# Designing a minibinder for a PIN family toxin

The target is a PIN family toxin component from a Burkholderiaceae toxin-antitoxin system.

Target sequence: MSVLDLCPKILGMSTPRLVIDTNVLLDLFVFEDPRVAALHDNITSKRCLVFFCSEMLDEFRDVLGRAQFSLSKEDQNNILRYWQNLGTLASIEHSAPVRCSDPDDQIFINLAFQIRPATLYSKDLALIDLRNNLRDLKIELLTY

Starting binder: MPRLGYLDIAGIRIPANLARFLDEPLNEDERRNRRAYRADPDAYARRVRAYLRRHLGPRLAAADVERLAEQHDRTTAAEFGRPQ

Here is the predicted structure of the unmutated complex.
Amino acid sequence: MSVLDLCPKILGMSTPRLVIDTNVLLDLFVFEDPRVAALHDNITSKRCLVFFCSEMLDEFRDVLGRAQFSLSKEDQNNILRYWQNLGTLASIEHSAPVRCSDPDDQIFINLAFQIRPATLYSKDLALIDLRNNLRDLKIELLTY
Amino acid sequence: MPRLGYLDIAGIRIPANLARFLDEPLNEDERRNRRAYRADPDAYARRVRAYLRRHLGPRLAAADVERLAEQHDRTTAAEFGRPQ
């Protein structure tokens, strides 16, 4: 599947379900990385459905406020609000049977597990190391 | 969609898609990078500076790249804690 086809193929009538790592959100909304332009278009056109939980939104809010980005409070709020309006809030009720060595990444696995079949977008090496285990659970890990 | 276009870092206006190279040395694999920094902060800083020269050097003035590297070193020290 090419970079331009960042969502898995739709089987029958189902729309692909996505969980997106915070660093990918930075590429989407802070760095405007062209490698994720097709992903952004698929999300806004509703060809893919994105999910997040409150803890993921809190993490994104915290990261947007890092001094290294020098973002105004207005820009931080606008980006966060834009992302919140693109997706669906979910509560994690179960832990996945696959554990990540980085506990900060476990929450992304848990949400992807809950909404299976799912796609998890991440550049994190700890998650990439688990790609085969995640695939066995119907979680496709995509990177770029 | 909000469009930033540029970020202002260390007094230097940087296109947003180039600014990601300032983030990746800290945050792409934070646990490993924190461990490496704390084991030898000077070696870590040299690797980051080489990385920034490689990716930013073709597009920014050399003095600006060095200022960004110095700011990155200060940010790293604040985030990872410089050992004694």
């Amino acid at each position: 599947m090419s970079v331009l086809d960042l969502c898995p193929k739709i089987l029958g009538m189902s729309t692909p379900r996505l969980v997106i790592d915070t660093n990918v959100l930075l590429d989407l909304f802070v760095f405007e990385d062209p490698r994720v332009a097709a992903l952004h278009d698929n999300i806004t056109s509703k060809r893919c459905l994105v999910f997040f939980c409150s803890e993921m939104l809190d993490e994104f809010r915290d990261v947007l406020g890092r001094a290294q980005f020098s973002l105004s409070k207005e820009d931080q709020n606008n980006i966060l609000r834009y992302w919140q309006n693109l997706g669906t809030l979910a509560s994690i009720e179960h832990s996945a049977p696959v554990r990540c060595s980085d506990p900060d990444d476990q929450i992304f696995i848990n949400l992807a597990f809950q909404i299976r079949p799912a796609t998890l977008y991440s550049k994190d090496l700890a998650l990439i190391d688990l790609r085969n285990n995640l695939r066995d659970l119907k979680i496709e890990l995509l990177t770029y | 969609m909000p469009r930033l276009g540029y970020l202002d870092i260390a007094g230097i206006r940087i296109p947003a898609n180039l600014a990601r190279f300032l983030d990746e040395p800290l945050n792409e694999d934070e646990r490993r990078n924190r461990r490496a920094y704390r084991a030898d902060p000077d070696a870590y800083a040299r690797r980051v500076r080489a990385y920034l020269r490689r990716h930013l050097g073709p597009r920014l003035a050399a003095a600006d790249v060095e200022r960004l590297a110095e700011q990155h070193d200060r940010t790293t020290a604040a985030e990872f804690g410089r050992p004694q």

All structures and binding effects here are computed predictions, and it would take experiments to confirm them.

## The binder's N-terminus and helices

The first variant, L7→E/A16→Q/A19→K/R32→L, is expected to hurt binding. It adds polar or charged groups to the binder's strand 1 and helix 1 and removes a charge from helix 2. Neither it nor the starting design can be placed reliably on the target, so contacts offer no explanation.

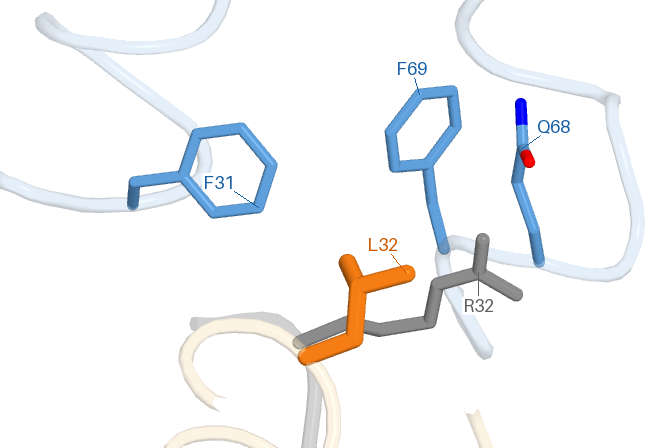
R32→L near target F31, Q68 and F69, with the old binder overlaid on the new pose, the old side chain gray, the new one orange and target residues blue. These views use one predicted model apiece and draw its polar contacts as dashes; some don't hold up in repeat predictions, and the text doesn't count them.

M1→P/N27→A/E79→R, also made from the start, is expected to hurt. It stiffens the N-terminus, trims a helix 1 side chain and reverses a charge in helix 4. The binding mode stays unresolved, and the start remains the running best.

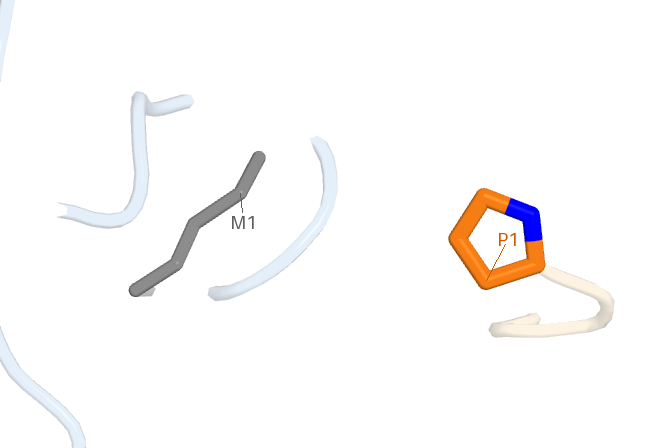
M1→P, with the old binder overlaid on the new pose and no target residue close enough to show.

M1→P/P2→S/T75→I is expected to help greatly and becomes the running best. A credible pose emerges: binder P1 rests against target Y82, I75 in helix 4 lies against target A67 and Q68, and S2 has no lasting contact. Isoleucine may suit that patch better than the smaller, polar threonine. No change is isolated, though, and P1 was not enough to rescue the previous variant.

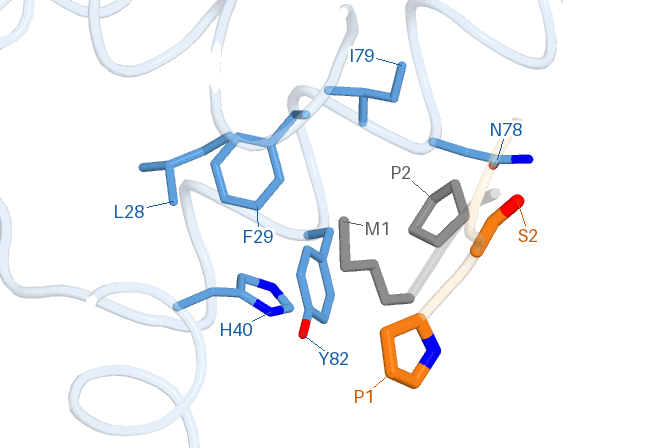
M1→P/P2→S with target L28, F29, H40, N78, I79 and Y82.

## Helix 1 and the surface around target F31

With I9→L/N17→H/R20→K, the changes are expected to hurt badly. In the running best, binder I9 skims target residues 68–70, N17 makes a backbone-to-backbone hydrogen bond with target F31, and R20 lies against F31 while forming salt bridges to target D27 and D33. The variant has no reliable pose. Lysine keeps the charge but lacks arginine's flat guanidinium group, which may matter for reaching both the acids and the ring.

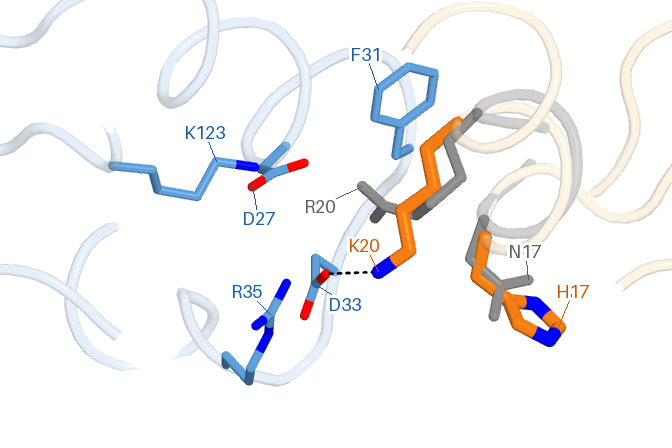
R20→K/N17→H with target D27, F31, D33, R35 and K123.

R3→A/L4→A/D23→I is expected to hurt a great deal. Binder R3 only grazes target E32, but L4 nestles against target V30 and L71 and hydrogen-bonds to E32 through its backbone. Binder D23 forms a salt bridge with target R66, hydrogen-bonds to Q68 and touches F69. Alanine offers less surface than leucine, and isoleucine cannot make aspartate's polar bonds, so either loss could explain why the placement becomes uncertain.

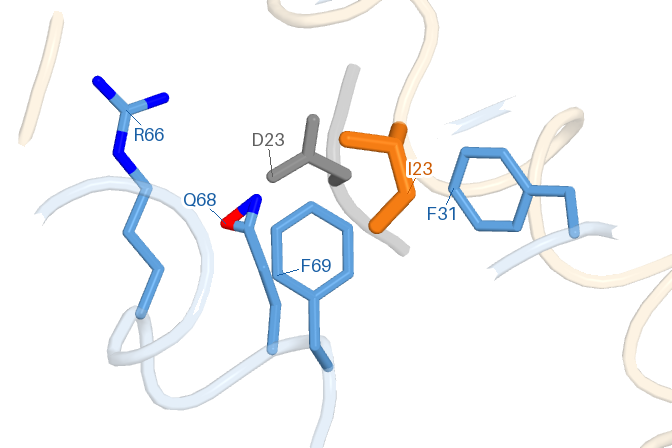
D23→I with target F31, R66, Q68 and F69.

The combination P1→Q/I9→V/D23→H is expected to hurt severely. Binder Q1 loses the contact with target Y82, while V9 stays peripheral. H23 gives up the bonds to target R66 and Q68, instead hydrogen-bonding to target N23 and lying against L26, F31 and F69.

The pose shifts, bringing binder L4, D8 and E28 to target D75, S70 and K123, respectively. Meanwhile binder R20 loses its salt bridge to target D27, and binder N27 leaves target R66. The new contacts apparently fail to make up for the old ones.

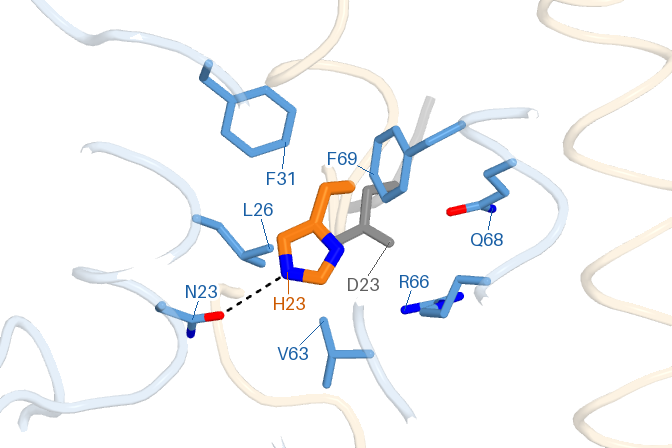
D23→H with target N23, L26, F31, R66, Q68 and F69.

L4→R/L22→E/D23→G is expected to hurt sharply, and leaves no dependable pose. Arginine puts a charge where binder L4 meets nonpolar target V30 and L71. Glycine removes the partner of target R66 and may loosen helix 1. Binder L22 only brushes target Q68, making it a less obvious suspect.

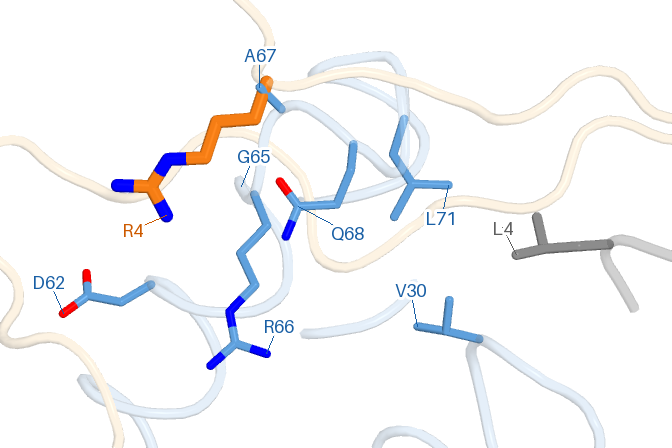
L4→R, overlaid on the earlier pose, with target residues including V30, R66 and L71.

Making G5→N/I9→N/A19→F is expected to hurt considerably. The backbone of binder G5 hydrogen-bonds to target E32, A19 sits against target F31, and I9 is at the rim. Asparagine may restrict the loop at position 5, and phenylalanine may be too large at 19, but the variant's placement is too uncertain to tell.

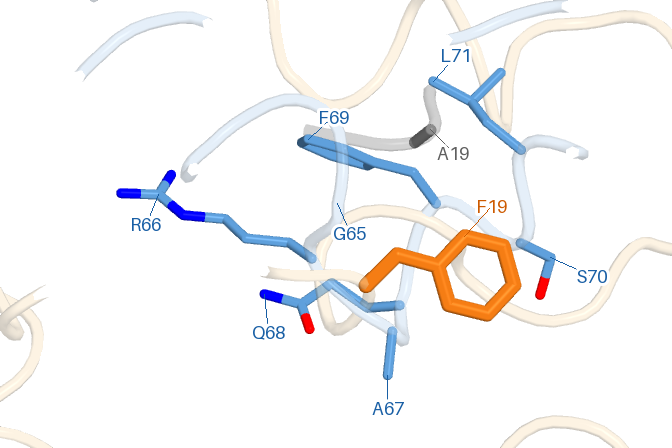
A19→F, overlaid on the earlier pose, with target residues G65 through L71.

Together, G5→N/A16→Y/R20→F/I75→Q are expected to hurt heavily, with no clear pose remaining. Binder A16 also meets target F31, where tyrosine could cause crowding. F20 cannot form salt bridges with target D27 and D33, Q75 makes the contact at target A67 and Q68 more polar, and the loop again loses its glycine. Any of these could contribute.

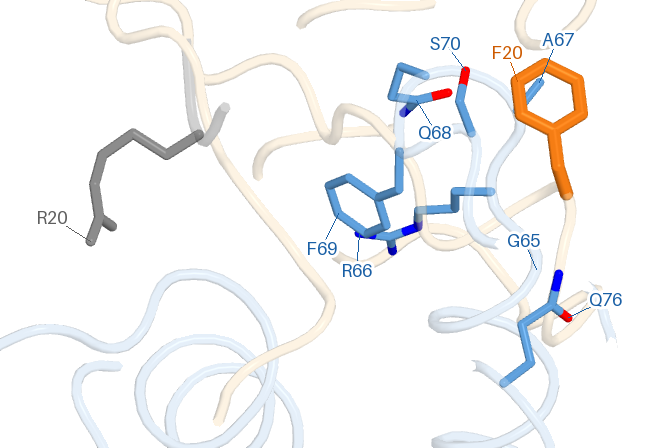
R20→F, overlaid on the earlier pose, with target G65 through S70 and Q76.

## Positions around the contact surface

S2→P/I14→V/D42→E/R59→H is expected to help substantially, and all four changes carry forward in the running best. None of these positions holds a persistent target contact before or after, so their contacts do not explain the gain. Restoring P2 may stiffen the N-terminal loop, or the changes in strand 2, helix 3 and the loop at 59 may favor the bound fold.

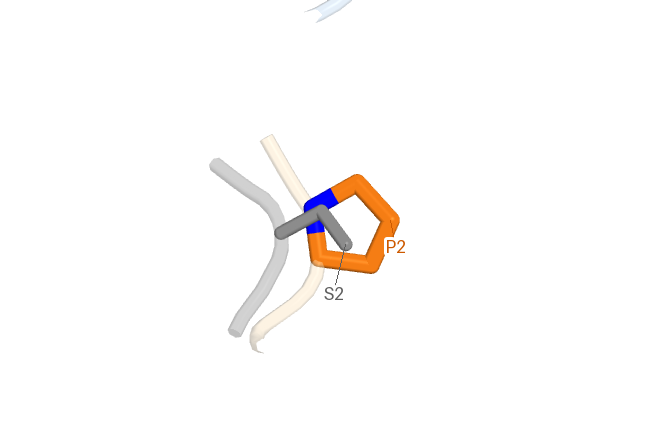
S2→P, with no target residue near enough to draw.

I12→V/F21→Y/Q71→N is expected to make little difference, so the running best stands. These conservative swaps in strand 2, helix 1 and helix 4 shorten a side chain or add a hydroxyl. Neither the old nor the new residues engage the target consistently.

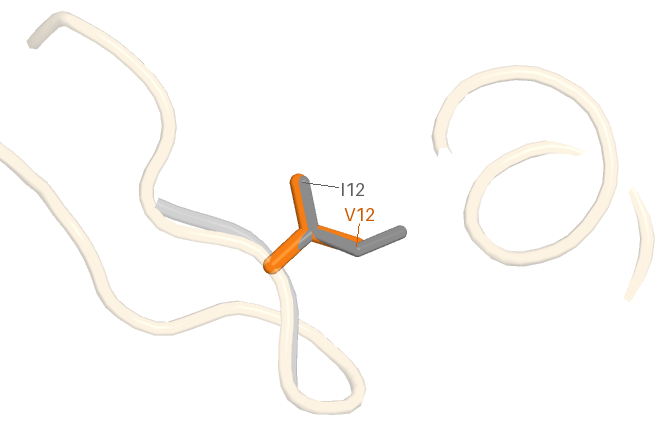
I12→V, with no target residue within drawing range.

## The binder's loops, first strand and neighboring helices

R3→H/L7→P/I9→T/L26→P is expected to hurt greatly. In the current running best, binder R3 forms a salt bridge with target E32, which a mostly neutral histidine would struggle to keep. Binder L7, I9 and L26 touch the target only lightly, but prolines could disrupt strand 1 and helix 1. The variant cannot be placed with confidence.

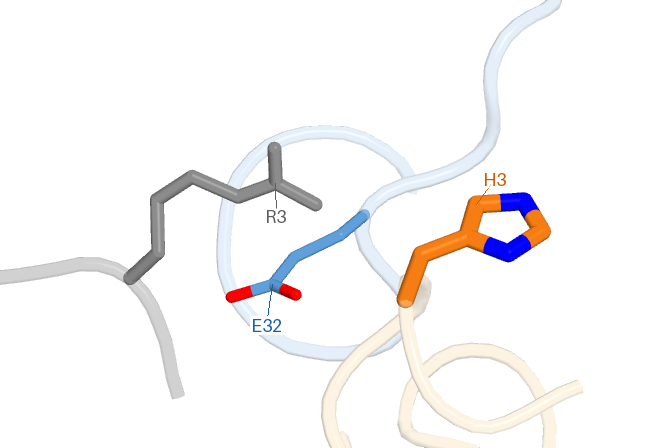
R3→H, overlaid on the earlier pose, with target E32.

The set R3→E/L4→F/I9→S/R20→L is expected to hurt badly, and its binding mode is unresolved. Binder E3 would face a like charge at target E32, and L20 cannot pair with target D27 or D33. Losing both arginines plausibly suits this acidic patch poorly, though the bulkier F4 and polar S9 may share the blame.

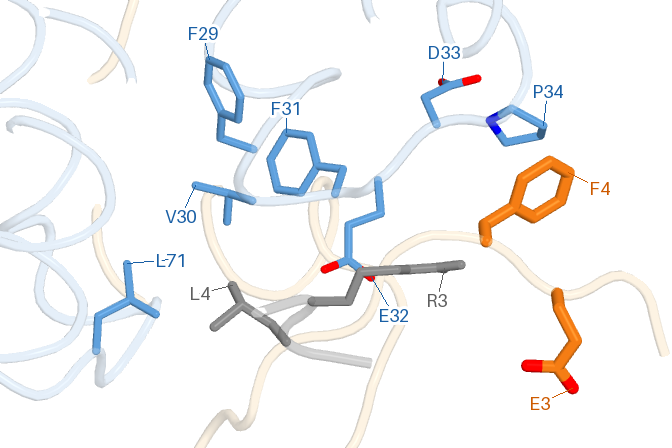
L4→F/R3→E, overlaid on the earlier pose, with target F29 through P34 and L71.

R3→N/L7→F/A16→L/N27→W is expected to hurt a lot. It removes the charge paired with target E32 and enlarges binder L7 near target V30, F69 and L71, binder A16 against target F31, and binder N27 against target R66. Crowding is a reasonable guess, with no trustworthy pose to confirm it.

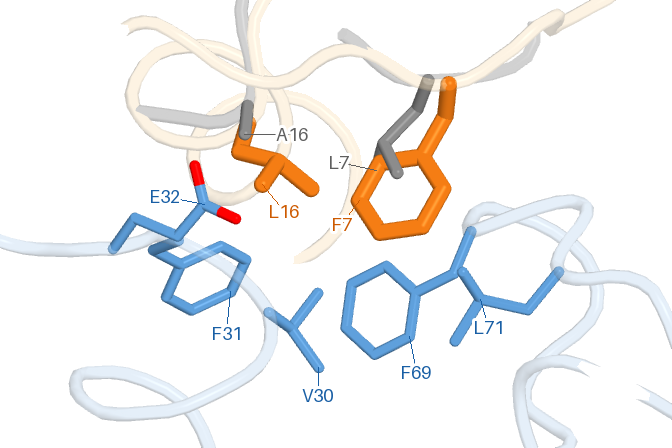
L7→F/A16→L, overlaid on the earlier pose, with target V30, F31, E32, F69 and L71.

In combination, L4→F/D23→E/L26→V/I75→V are expected to hurt severely, leaving the pose in doubt. Each keeps its charge or hydrophobic character, which suggests that shape matters. Glutamate may overshoot the geometry binder D23 has with target R66 and Q68, F4 may fit target V30 and L71 poorly, and V75 may fall short of target A67 and Q68. Binder L26 has little contact to lose.

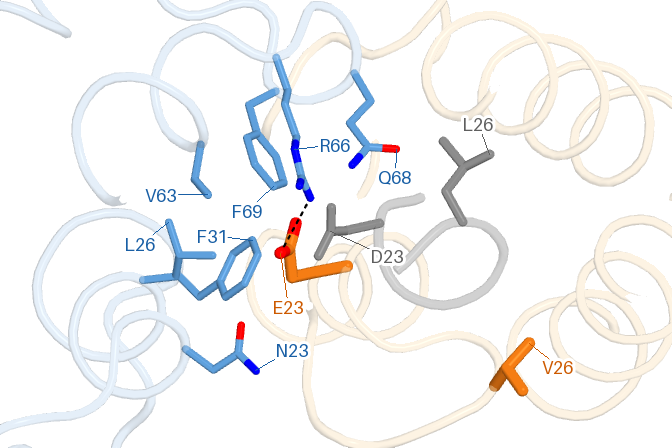
D23→E/L26→V with target residues including F31, R66, Q68 and F69.

E28→N/D29→N/E79→R is expected to hurt markedly, although none of the original acids holds a stable target contact. Binder N28 now grazes target N23 and K123, binder N29 meets target L125, and binder R79 brings positive charge close to target R66.

Elsewhere, binder D8 and N27 gain hydrogen bonds to target S70 and R66, respectively, and binder D23 reaches target F31. Binder R20 escapes the like charge of target K123 but loses its salt bridge to target D27, and binder G5 loses its bond to target E32. Repulsion at R79 and these losses may outweigh the gains.

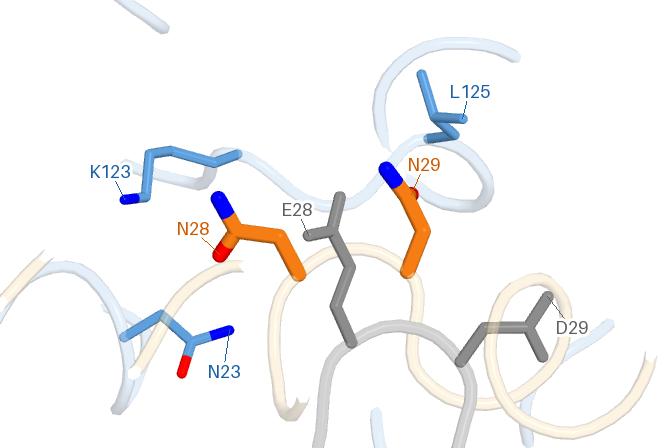
D29→N/E28→N with target N23, K123 and L125.

L4→V/L7→A/D8→M/I75→F is expected to hurt strongly, with no convincing pose. V4 and A7 reduce the nonpolar surface facing target V30 and L71, M8 removes a charge near target S70, and F75 puts a large ring by target A67 and Q68. Their effects cannot be separated.

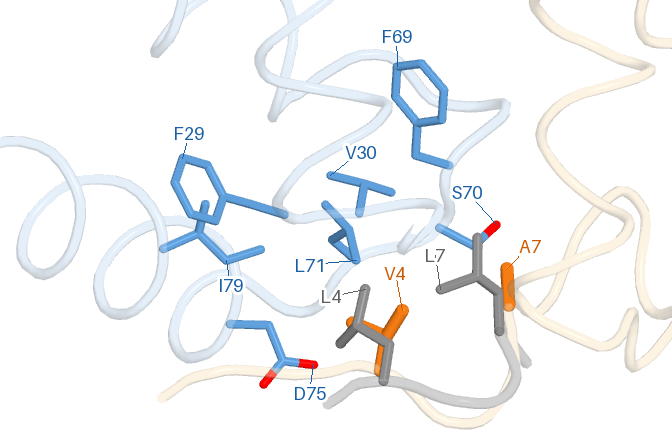
L4→V/L7→A with target residues including V30, F69, L71 and I79.

## What this target wants from a binder

The best design overall carries M1→P/I14→V/D42→E/R59→H/T75→I. It has a confidently modelled interface and is predicted to bind far better than the start.

Final binder: PPRLGYLDIAGIRVPANLARFLDEPLNEDERRNRRAYRADPEAYARRVRAYLRRHLGPHLAAADVERLAEQHDRITAAEFGRPQ

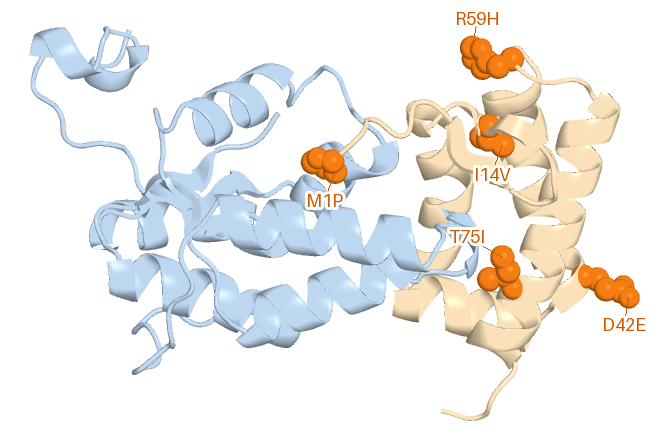
The final complex, with the target pale blue, the binder pale orange and side chains that differ from the start as orange spheres.

The predictions favor a helix 1 that cradles target F31 with small A16 and A19 and the backbone of N17. On that helix, arginine at 20 pairs with target D27 and D33 despite nearby target R35 and K123. Aspartate at 23 engages target R66, Q68 and F69, with binder N27 also leaning on R66.

In the N-terminal loop, they favor proline at 1 against target Y82, arginine at 3 and glycine at 5 for target E32, and leucine at 4 against target V30 and L71. Isoleucine at 75 covers target A67 and Q68.

They disfavor added bulk at binder positions 16 and 19, prolines within strand 1 or helix 1, positive charge at 79 near target R66, and even conservative replacements of binder L4, R20, D23 or I75. Because every variant combines several changes, these preferences for single positions remain inferences.